Mutating a minibinder against NifW

The target is the nitrogenase-stabilizing/protective protein NifW from Alphaproteobacteria.

Target sequence: MSTILNKLQGLSAAEEFFAALDVPFEQAVLNVSRLHILKRFNENMARAKVAEMAESDQFEACQTCLASAYSDFLTSSGVKEKMFKVFKDQAPSTGFVSIDQLKTKR

Starting binder sequence: QSFFIRITDKVIWLLIVPNEENIINEVRKNKKSVKSEEEKEELKKVLELAREEILEFLDDAYADDEEEKEANKEATNEIFDLLIKVVDQ

This is the structural model for those sequences.
């Protein structure tokens, strides 16, 4: 069995981190702030020195770091919800997205 | 999740926790469905869009720290240059 930190290294999309760590989120919030949330999550883990913790403590520490990162951007996302029409017009497609498909969906 | 989103999220994660093999494998997975030079060029265009998205994010996220901004941009460009080579193989 790999550690939680090893499992996180194999993930890609932000939603996978929330699922793996059992942290609830609203998609609208995540869509507005996904890169900022991921950056803050990493910063929180470094600040808390999660990698230096006993493995039995790491899962909860990761949960706390991600939830805190997400929470930091709730206020910004709440304000940005009033401007959320841009996100609605960019509704995600599944699978591979070509440049022509991106241009067409605008 | 679209490939664009998966790559952009993963590159941000990689800037702090390097794992180049994992992101290379993501690109290889998408490359397997490429049947023509036109599809190869489209995959590279999506990678270039992802590069620009991350560079713009870094301009905003590190607006007050020019040294860190440039270090992260250099790392980002190195990652995407590698990914483009993977597509061309």
């Amino acid at each position: 069995m790999s550690t939680i930190l090893n499992k996180l290294q194999g993930l890609s999309a932000a939603e996978e981190f929330f699922a793996a760590l059992d942290v609830p989120f609203e998609q609208a919030v995540l869509n507005v702030s996904r890169l900022h949330i991921l950056k803050r999550f990493n910063e929180n883990m470094a600040r808390a020195k999660v990698a230096e913790m006993a493995e039995s403590d790491q899962f909860e520490a990761c949960q706390t770091c991600l939830a805190s990162a997400y929470s930091d951007f709730l206020t910004s996302s709440g304000v940005k919800e009033k401007m959320f029409k841009v996100f609605k017009d960019q509704a995600p497609s599944t699978g591979f997205v070509s440049i022509d498909q991106l241009k067409t969906k605008r | 999740q679209s490939f664009f989103i998966r790559i952009t999220d993963k590159v941000i994660w990689l800037l702090i926790v390097p794992n180049e093999e994992n992101i290379i494998n993501e690109v290889r997975k998408n490359k397997k469905s490429v049947k023509s030079e036109e599809e190869k060029e489209e995959l590279k265009k999506v990678l270039e869009l992802a590069r620009e998205e991350i560079l713009e994010f870094l301009d905003d996220a590190y607006a007050d720290d020019e040294e860190e901004k440039e270090a992260n941009k250099e790392a980002t460009n190195e990652i995407f240059d590698l990914l483009i080579k993977v597509v061309d193989q």

Nothing here has been measured: the structures and the effects on binding all come from computational prediction.

The first variant, with p.Leu43Met and p.Lys45Glu, is predicted to associate with the target about as readily as the starting binder. Both positions lie in binder helix 3 and make no steady target contact before or after, which probably explains why even a charge reversal is tolerated. The starting design remains the running best.

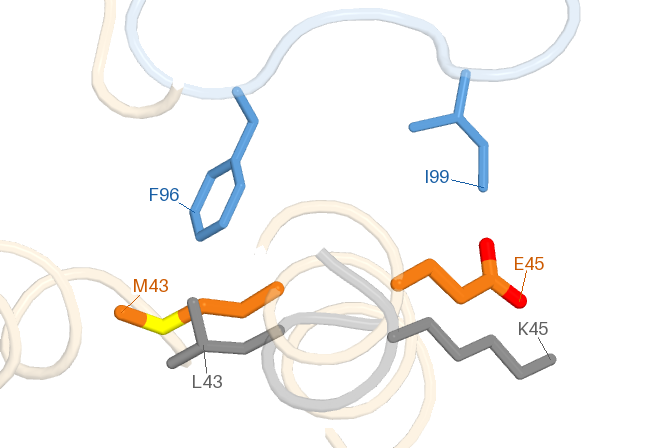
p.Leu43Met and p.Lys45Glu with target Phe96 and Ile99, showing old side chains in gray, new ones in orange and target residues in blue. In every panel, a dashed line is a polar contact in that particular model; the text goes by what most predictions agree on, which may be fewer bonds.

Should the binder carry p.Asp9Tyr and p.Trp13Phe, its predicted affinity falls sharply. In binder helix 1, Asp9 forms a salt bridge with target Arg34, hydrogen-bonds to the Ala14 backbone and rests against Ala13 and Leu38. Binder Trp13 lies against target Phe17, Phe41 and Asn42. The variant cannot be placed reliably, so its contacts are unknown. Trading a small carboxylate for a bulky neutral ring is a plausible cause, though either mutation could contribute. Neither is kept.

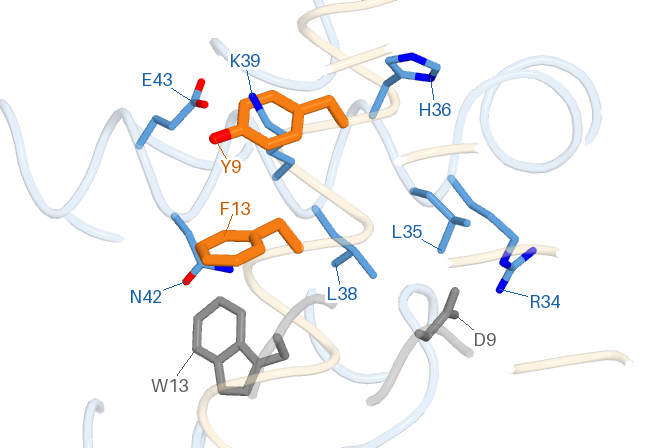
p.Asp9Tyr and p.Trp13Phe laid onto the earlier pose, with target Arg34, Leu38 and Asn42.

The model suggests that p.Phe3Trp with p.Leu43Arg leaves affinity about where it was. Neither position, in binder helices 1 and 3 respectively, engages the target steadily with either side chain. The larger ring and added charge seem to have nothing to act on, and the running best stands.

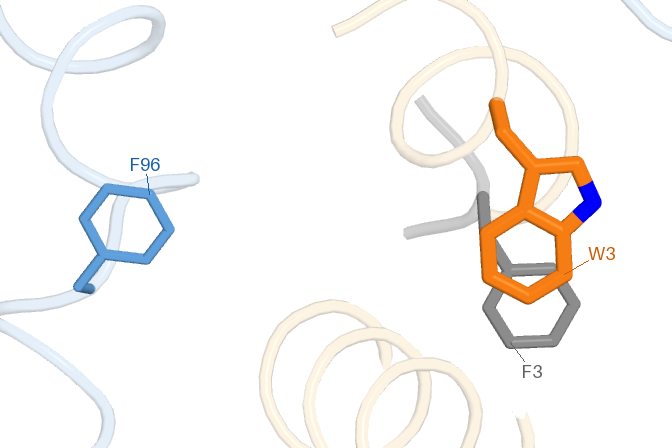
p.Phe3Trp with target Phe96.

Our model estimates that p.Lys10Ser with p.Glu42Arg hardly changes binding. Binder Lys10, in helix 1, hydrogen-bonds to target Ser12 and the Leu11 backbone. Serine bonds to the Ser12 backbone instead, while binder Asn22 picks up the Leu11 backbone, perhaps compensating. Position 42 in binder helix 3 makes no steady contact either way. The pair is not carried forward.

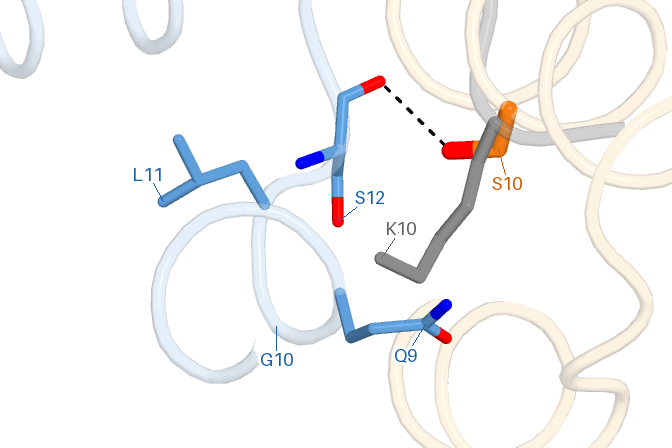
p.Lys10Ser with target residues Gln9 through Ser12.

Together, p.Asn22Ser and p.Asn30His render the binder far more potent in predicted binding. Both sit in binder helix 2. Asn22 only grazes target Gln9, Gly10 and Leu11, serine grazes just the first two, and position 30 has no steady partner. A smaller side chain might fit more comfortably here, but the contacts do not explain so large a gain. This variant becomes the running best.

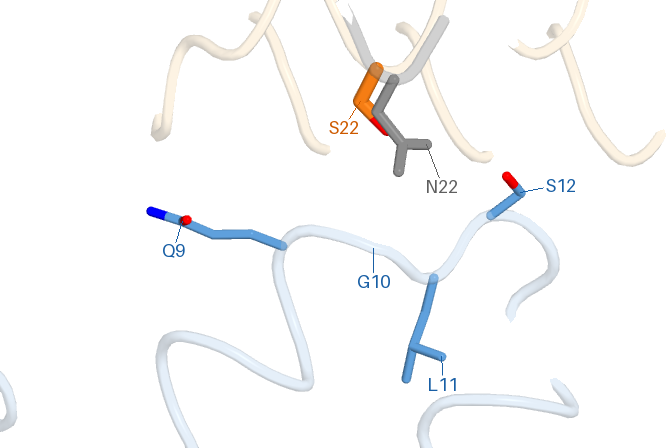
p.Asn22Ser with target Gln9, Gly10, Leu11 and Ser12.

The variant with p.Glu53Tyr and p.Phe57Gln is expected to associate much less readily than the running best. In binder helix 3, Glu53 only brushes target Leu35, whereas Phe57 lies across Leu35, His36 and Lys39. No dependable binding arrangement emerges for the variant. Polar glutamine is probably a poor cover for a leucine and the aliphatic stem of a lysine, although the tyrosine may also interfere. Both mutations are dropped.

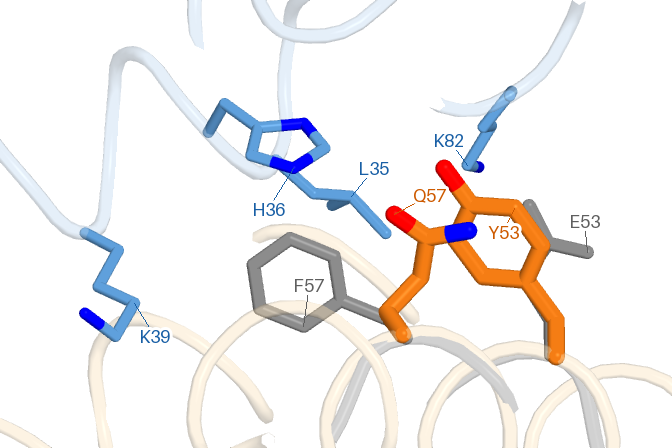
p.Phe57Gln and p.Glu53Tyr laid onto the earlier pose, with target Leu35, His36 and Lys39.

If the binder carries p.Asn19Met and p.Asp60Glu, its computed affinity drops steeply. Position 19, in the binder loop after helix 1, touches target Gln9 lightly as either residue. In binder helix 3, Asp60 has only a glancing contact with target His36 in the running best, and the longer glutamate hydrogen-bonds to it. The contacts leave the loss unexplained, a reminder that an extra hydrogen bond guarantees nothing. The pair is discarded.

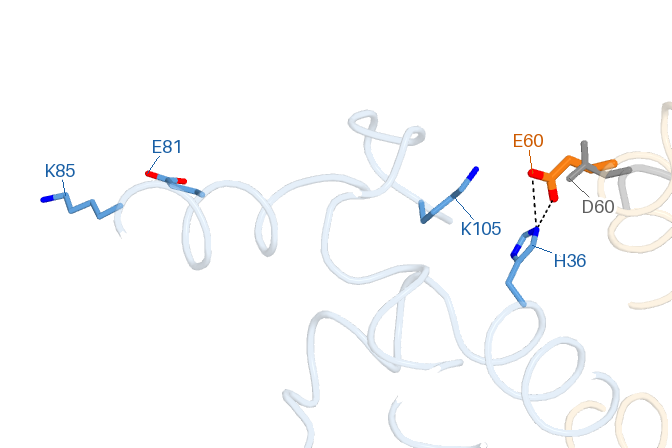
p.Asp60Glu with target His36, Glu81, Lys85 and Lys105.

According to the model, p.Gln1Ser with p.Trp13Phe leaves affinity lower than before. Binder Gln1, at the N-terminus, leans on target Ala13 and Glu15, and the shorter serine loses both. Binder Phe13 keeps the tryptophan's partners, adds target Leu8 and Met45, and hydrogen-bonds through its backbone to Asn42. The lost terminal contacts look the likelier cause, but this variant cannot separate the two mutations. The running best is unchanged.

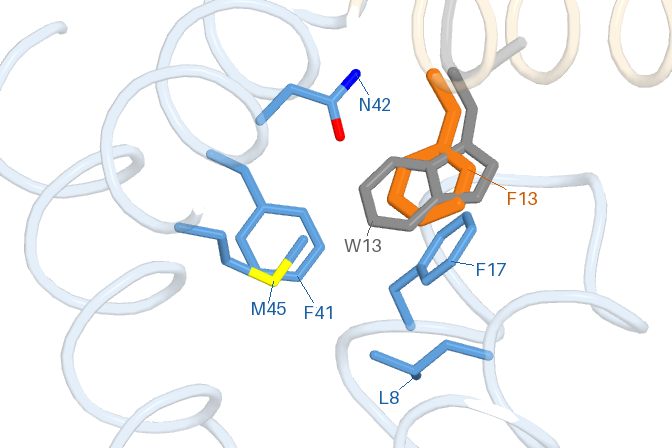
p.Trp13Phe with target Leu8, Phe17, Phe41, Asn42 and Met45.

By our model's estimate, p.Ile12Val with p.Leu43Met boosts binding. Binder Ile12, in helix 1, touches target Leu35, Leu38 and Lys39, while valine touches only Leu35. The binder shifts on the target, and its Ile5 loses contact with target Arg34. Binder Met43 again has no steady partner. Removing a methyl group may let the helix settle differently, though fewer contacts do not themselves explain a gain. Both mutations enter the running best.

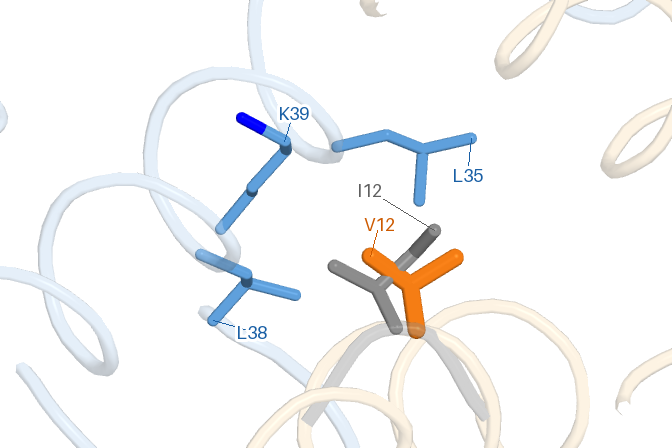
p.Ile12Val with the old binder laid onto the new pose, beside target Leu35, Leu38 and Lys39.

The combination of p.Val11Ile, p.Trp13Phe and p.Glu78Ser makes the binder more potent in modelled binding. Positions 11 and 78, in binder helices 1 and 4, make no steady target contact before or after. Binder Phe13 retains target Phe17, Phe41 and the backbone bond to Asn42, and again reaches Leu8 and Met45 as the pose shifts. The smaller ring may nest better among these hydrophobic residues. Still, p.Trp13Phe also appears in two earlier variants that fare worse, so its companions or the background matter, and it cannot take sole credit. All three mutations are kept.

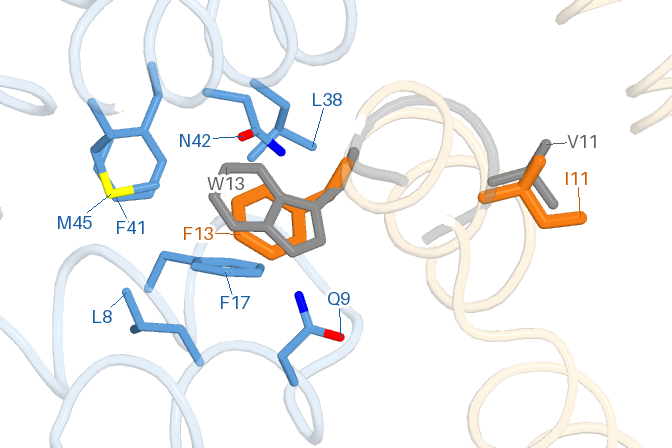
p.Trp13Phe and p.Val11Ile with target Leu8, Phe17, Phe41, Asn42 and Met45.

With p.Ile16Asn and p.Ala75Lys, the binder is predicted to associate more readily than the running best. Binder Ile16, in the loop after helix 1, sits against target Asn42 and Glu43, and asparagine gives up those contacts. Position 75 in binder helix 4 has no steady partner either way, while binder Asp9 gains packing against target Arg34. A greasy side chain may gain little from such polar neighbours, though the mutations' separate effects are unknown. This is the new running best.

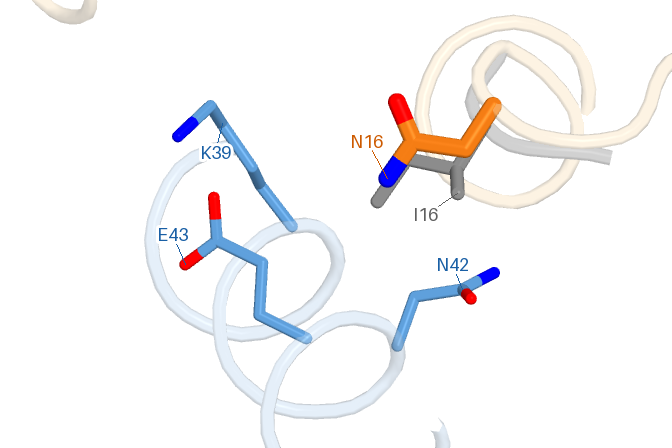
p.Ile16Asn with target Lys39, Asn42 and Glu43.

Should the binder take on p.Lys10His and p.Val17Leu, its expected affinity falls a long way. Binder Lys10 now hydrogen-bonds to the backbone of target Gly10 and Leu11, while histidine bonds to Ser12 instead. Binder Leu17, in the loop, just skims target Asn42, where valine had no steady contact. Binder Val12 gains target Lys39, but binder Gln1 loses Glu15 and binder Thr8 loses Leu35. Since serine was tolerated at position 10 on an earlier background, the trouble may be the rigid ring or the leucine rather than simply the missing lysine. Neither mutation is kept.

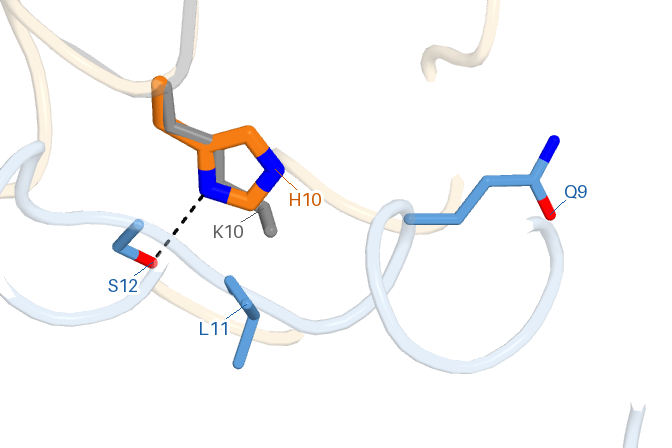
p.Lys10His with the old binder laid onto the new pose, beside target Gln9, Leu11 and Ser12.

The model suggests that p.Phe13Lys with p.Tyr62Arg leaves affinity far lower than before. Binder Phe13 occupies the hydrophobic patch around target Phe17 and Phe41, and binder Tyr62, in helix 3, rests on target Lys39. The variant has no trustworthy placement on the target. Either change could be costly, since one would put a charge among nonpolar residues and the other a positive group beside a lysine. The running best stands.

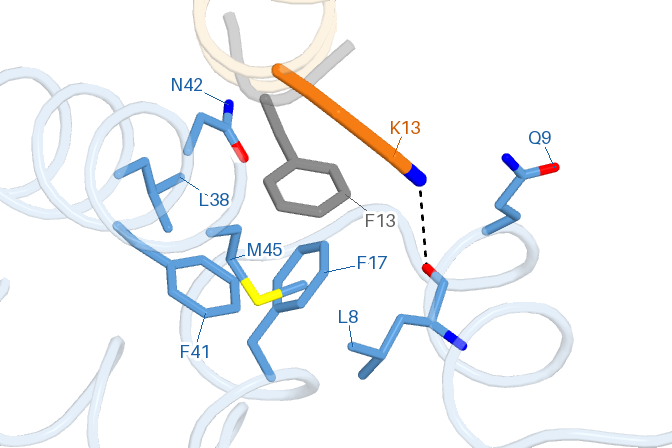
p.Phe13Lys with target Leu8, Phe17, Phe41 and Met45.

Our model estimates that p.Glu53Arg with p.Phe57Leu leaves binding essentially unchanged. Binder Leu57 keeps target Leu35 and His36 but loses Lys39, and binder Arg53 settles against Leu35, which glutamate only brushed. Binder Val12 and Tyr62 add contacts with target Lys39, and binder Arg6 gains a hydrogen bond to target Ser12. Set against the glutamine variant, this suggests that position 57 needs hydrophobic bulk more than an aromatic ring, although position 53 differs too. The pair is not adopted.

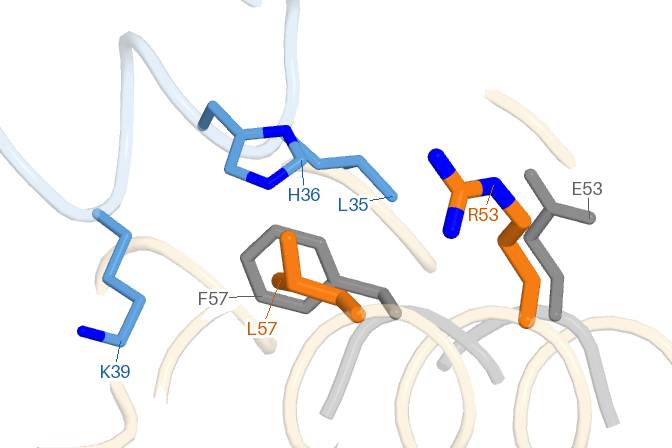
p.Phe57Leu and p.Glu53Arg with target Leu35, His36 and Lys39.

Introducing p.Asp9Ala and p.Lys10Ile renders the binder much less potent in predicted binding. The variant cannot be positioned with confidence. Neither new side chain can form the salt bridge to target Arg34 or the hydrogen bonds to the backbone of Gly10, Leu11 and Ala14. Both variants lacking binder Asp9 fare very poorly, which points to its carboxylate, though each carries a second mutation. These changes are dropped.

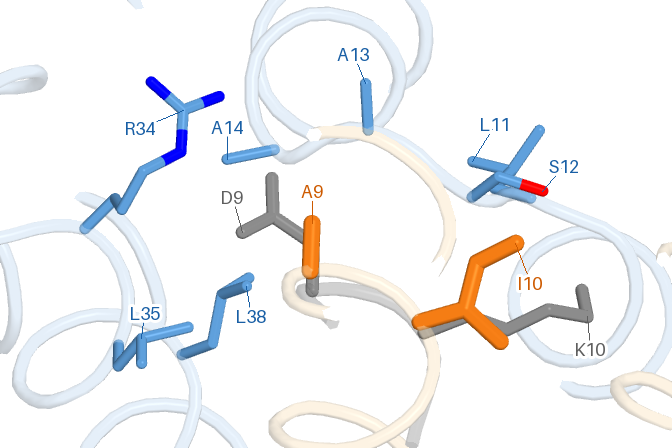
p.Asp9Ala and p.Lys10Ile laid onto the earlier pose, with target Leu11, Ser12, Ala14 and Arg34.

The variant with p.Phe13Asn and p.Leu14Asn is computed to associate less readily than the running best. Binder Asn13 keeps target Phe17 and adds a side-chain hydrogen bond to Asn42, but loses Leu8, Phe41 and Met45. Next door in helix 1, binder Asn14 loses the leucine's contact with target Gln9. The hydrogen bonds from binder Lys10 to target Gly10 and from binder Asn19 to target Gln9 also vanish. The new polar bond apparently cannot repay these losses, and the pair is not kept.

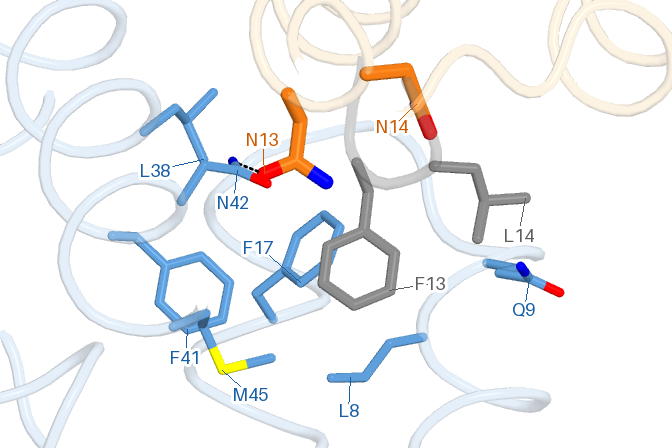
p.Phe13Asn and p.Leu14Asn with target Leu8, Gln9, Phe17, Phe41, Asn42 and Met45.

The best design overall, predicted to bind far better than the starting one, carries p.Val11Ile, p.Ile12Val, p.Trp13Phe, p.Ile16Asn, p.Asn22Ser, p.Asn30His, p.Leu43Met, p.Ala75Lys and p.Glu78Ser.

Final binder sequence: QSFFIRITDKIVFLLNVPNEESIINEVRKHKKSVKSEEEKEEMKKVLELAREEILEFLDDAYADDEEEKEANKEKTNSIFDLLIKVVDQ

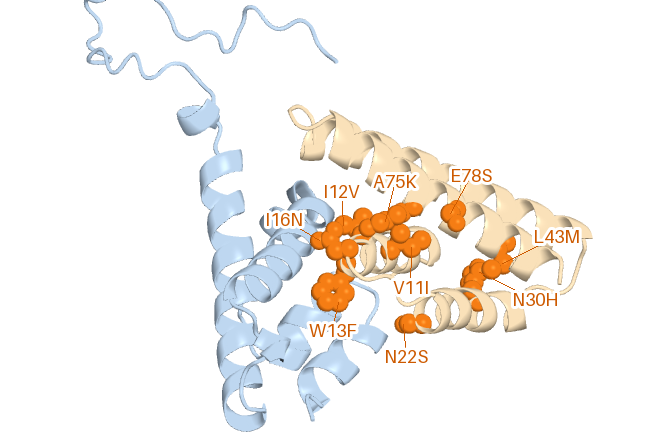
The whole final complex, with the target in pale blue, the binder in pale orange and side chains that differ from the start as orange spheres.

Against NifW, the predictions favor an interface carried by binder helices 1 and 3. In helix 1, that means aspartate at position 9 for target Arg34 and the Ala14 backbone, a compact hydrophobic residue at 12 against Leu35, and an aromatic at 13 for the patch of Leu8, Phe17, Phe41 and Met45. In helix 3, it means phenylalanine or leucine at 57 over target Leu35 and His36, with Asp60 beside His36 and Tyr62 on Lys39.

Around that core, the favored binder has Gln1 reaching target Glu15, Arg6 pairing with Glu16, Lys10 and Ser22 bonding to the backbone from Gln9 to Leu11, and Leu14 and Asn19 meeting Gln9. Binder position 16 can be polar. With the caveat that no mutation is tested alone, the predictions argue against removing the charge at 9, placing polar or charged residues at 13, and using histidine or isoleucine at 10, glutamine at 57 or arginine at 62.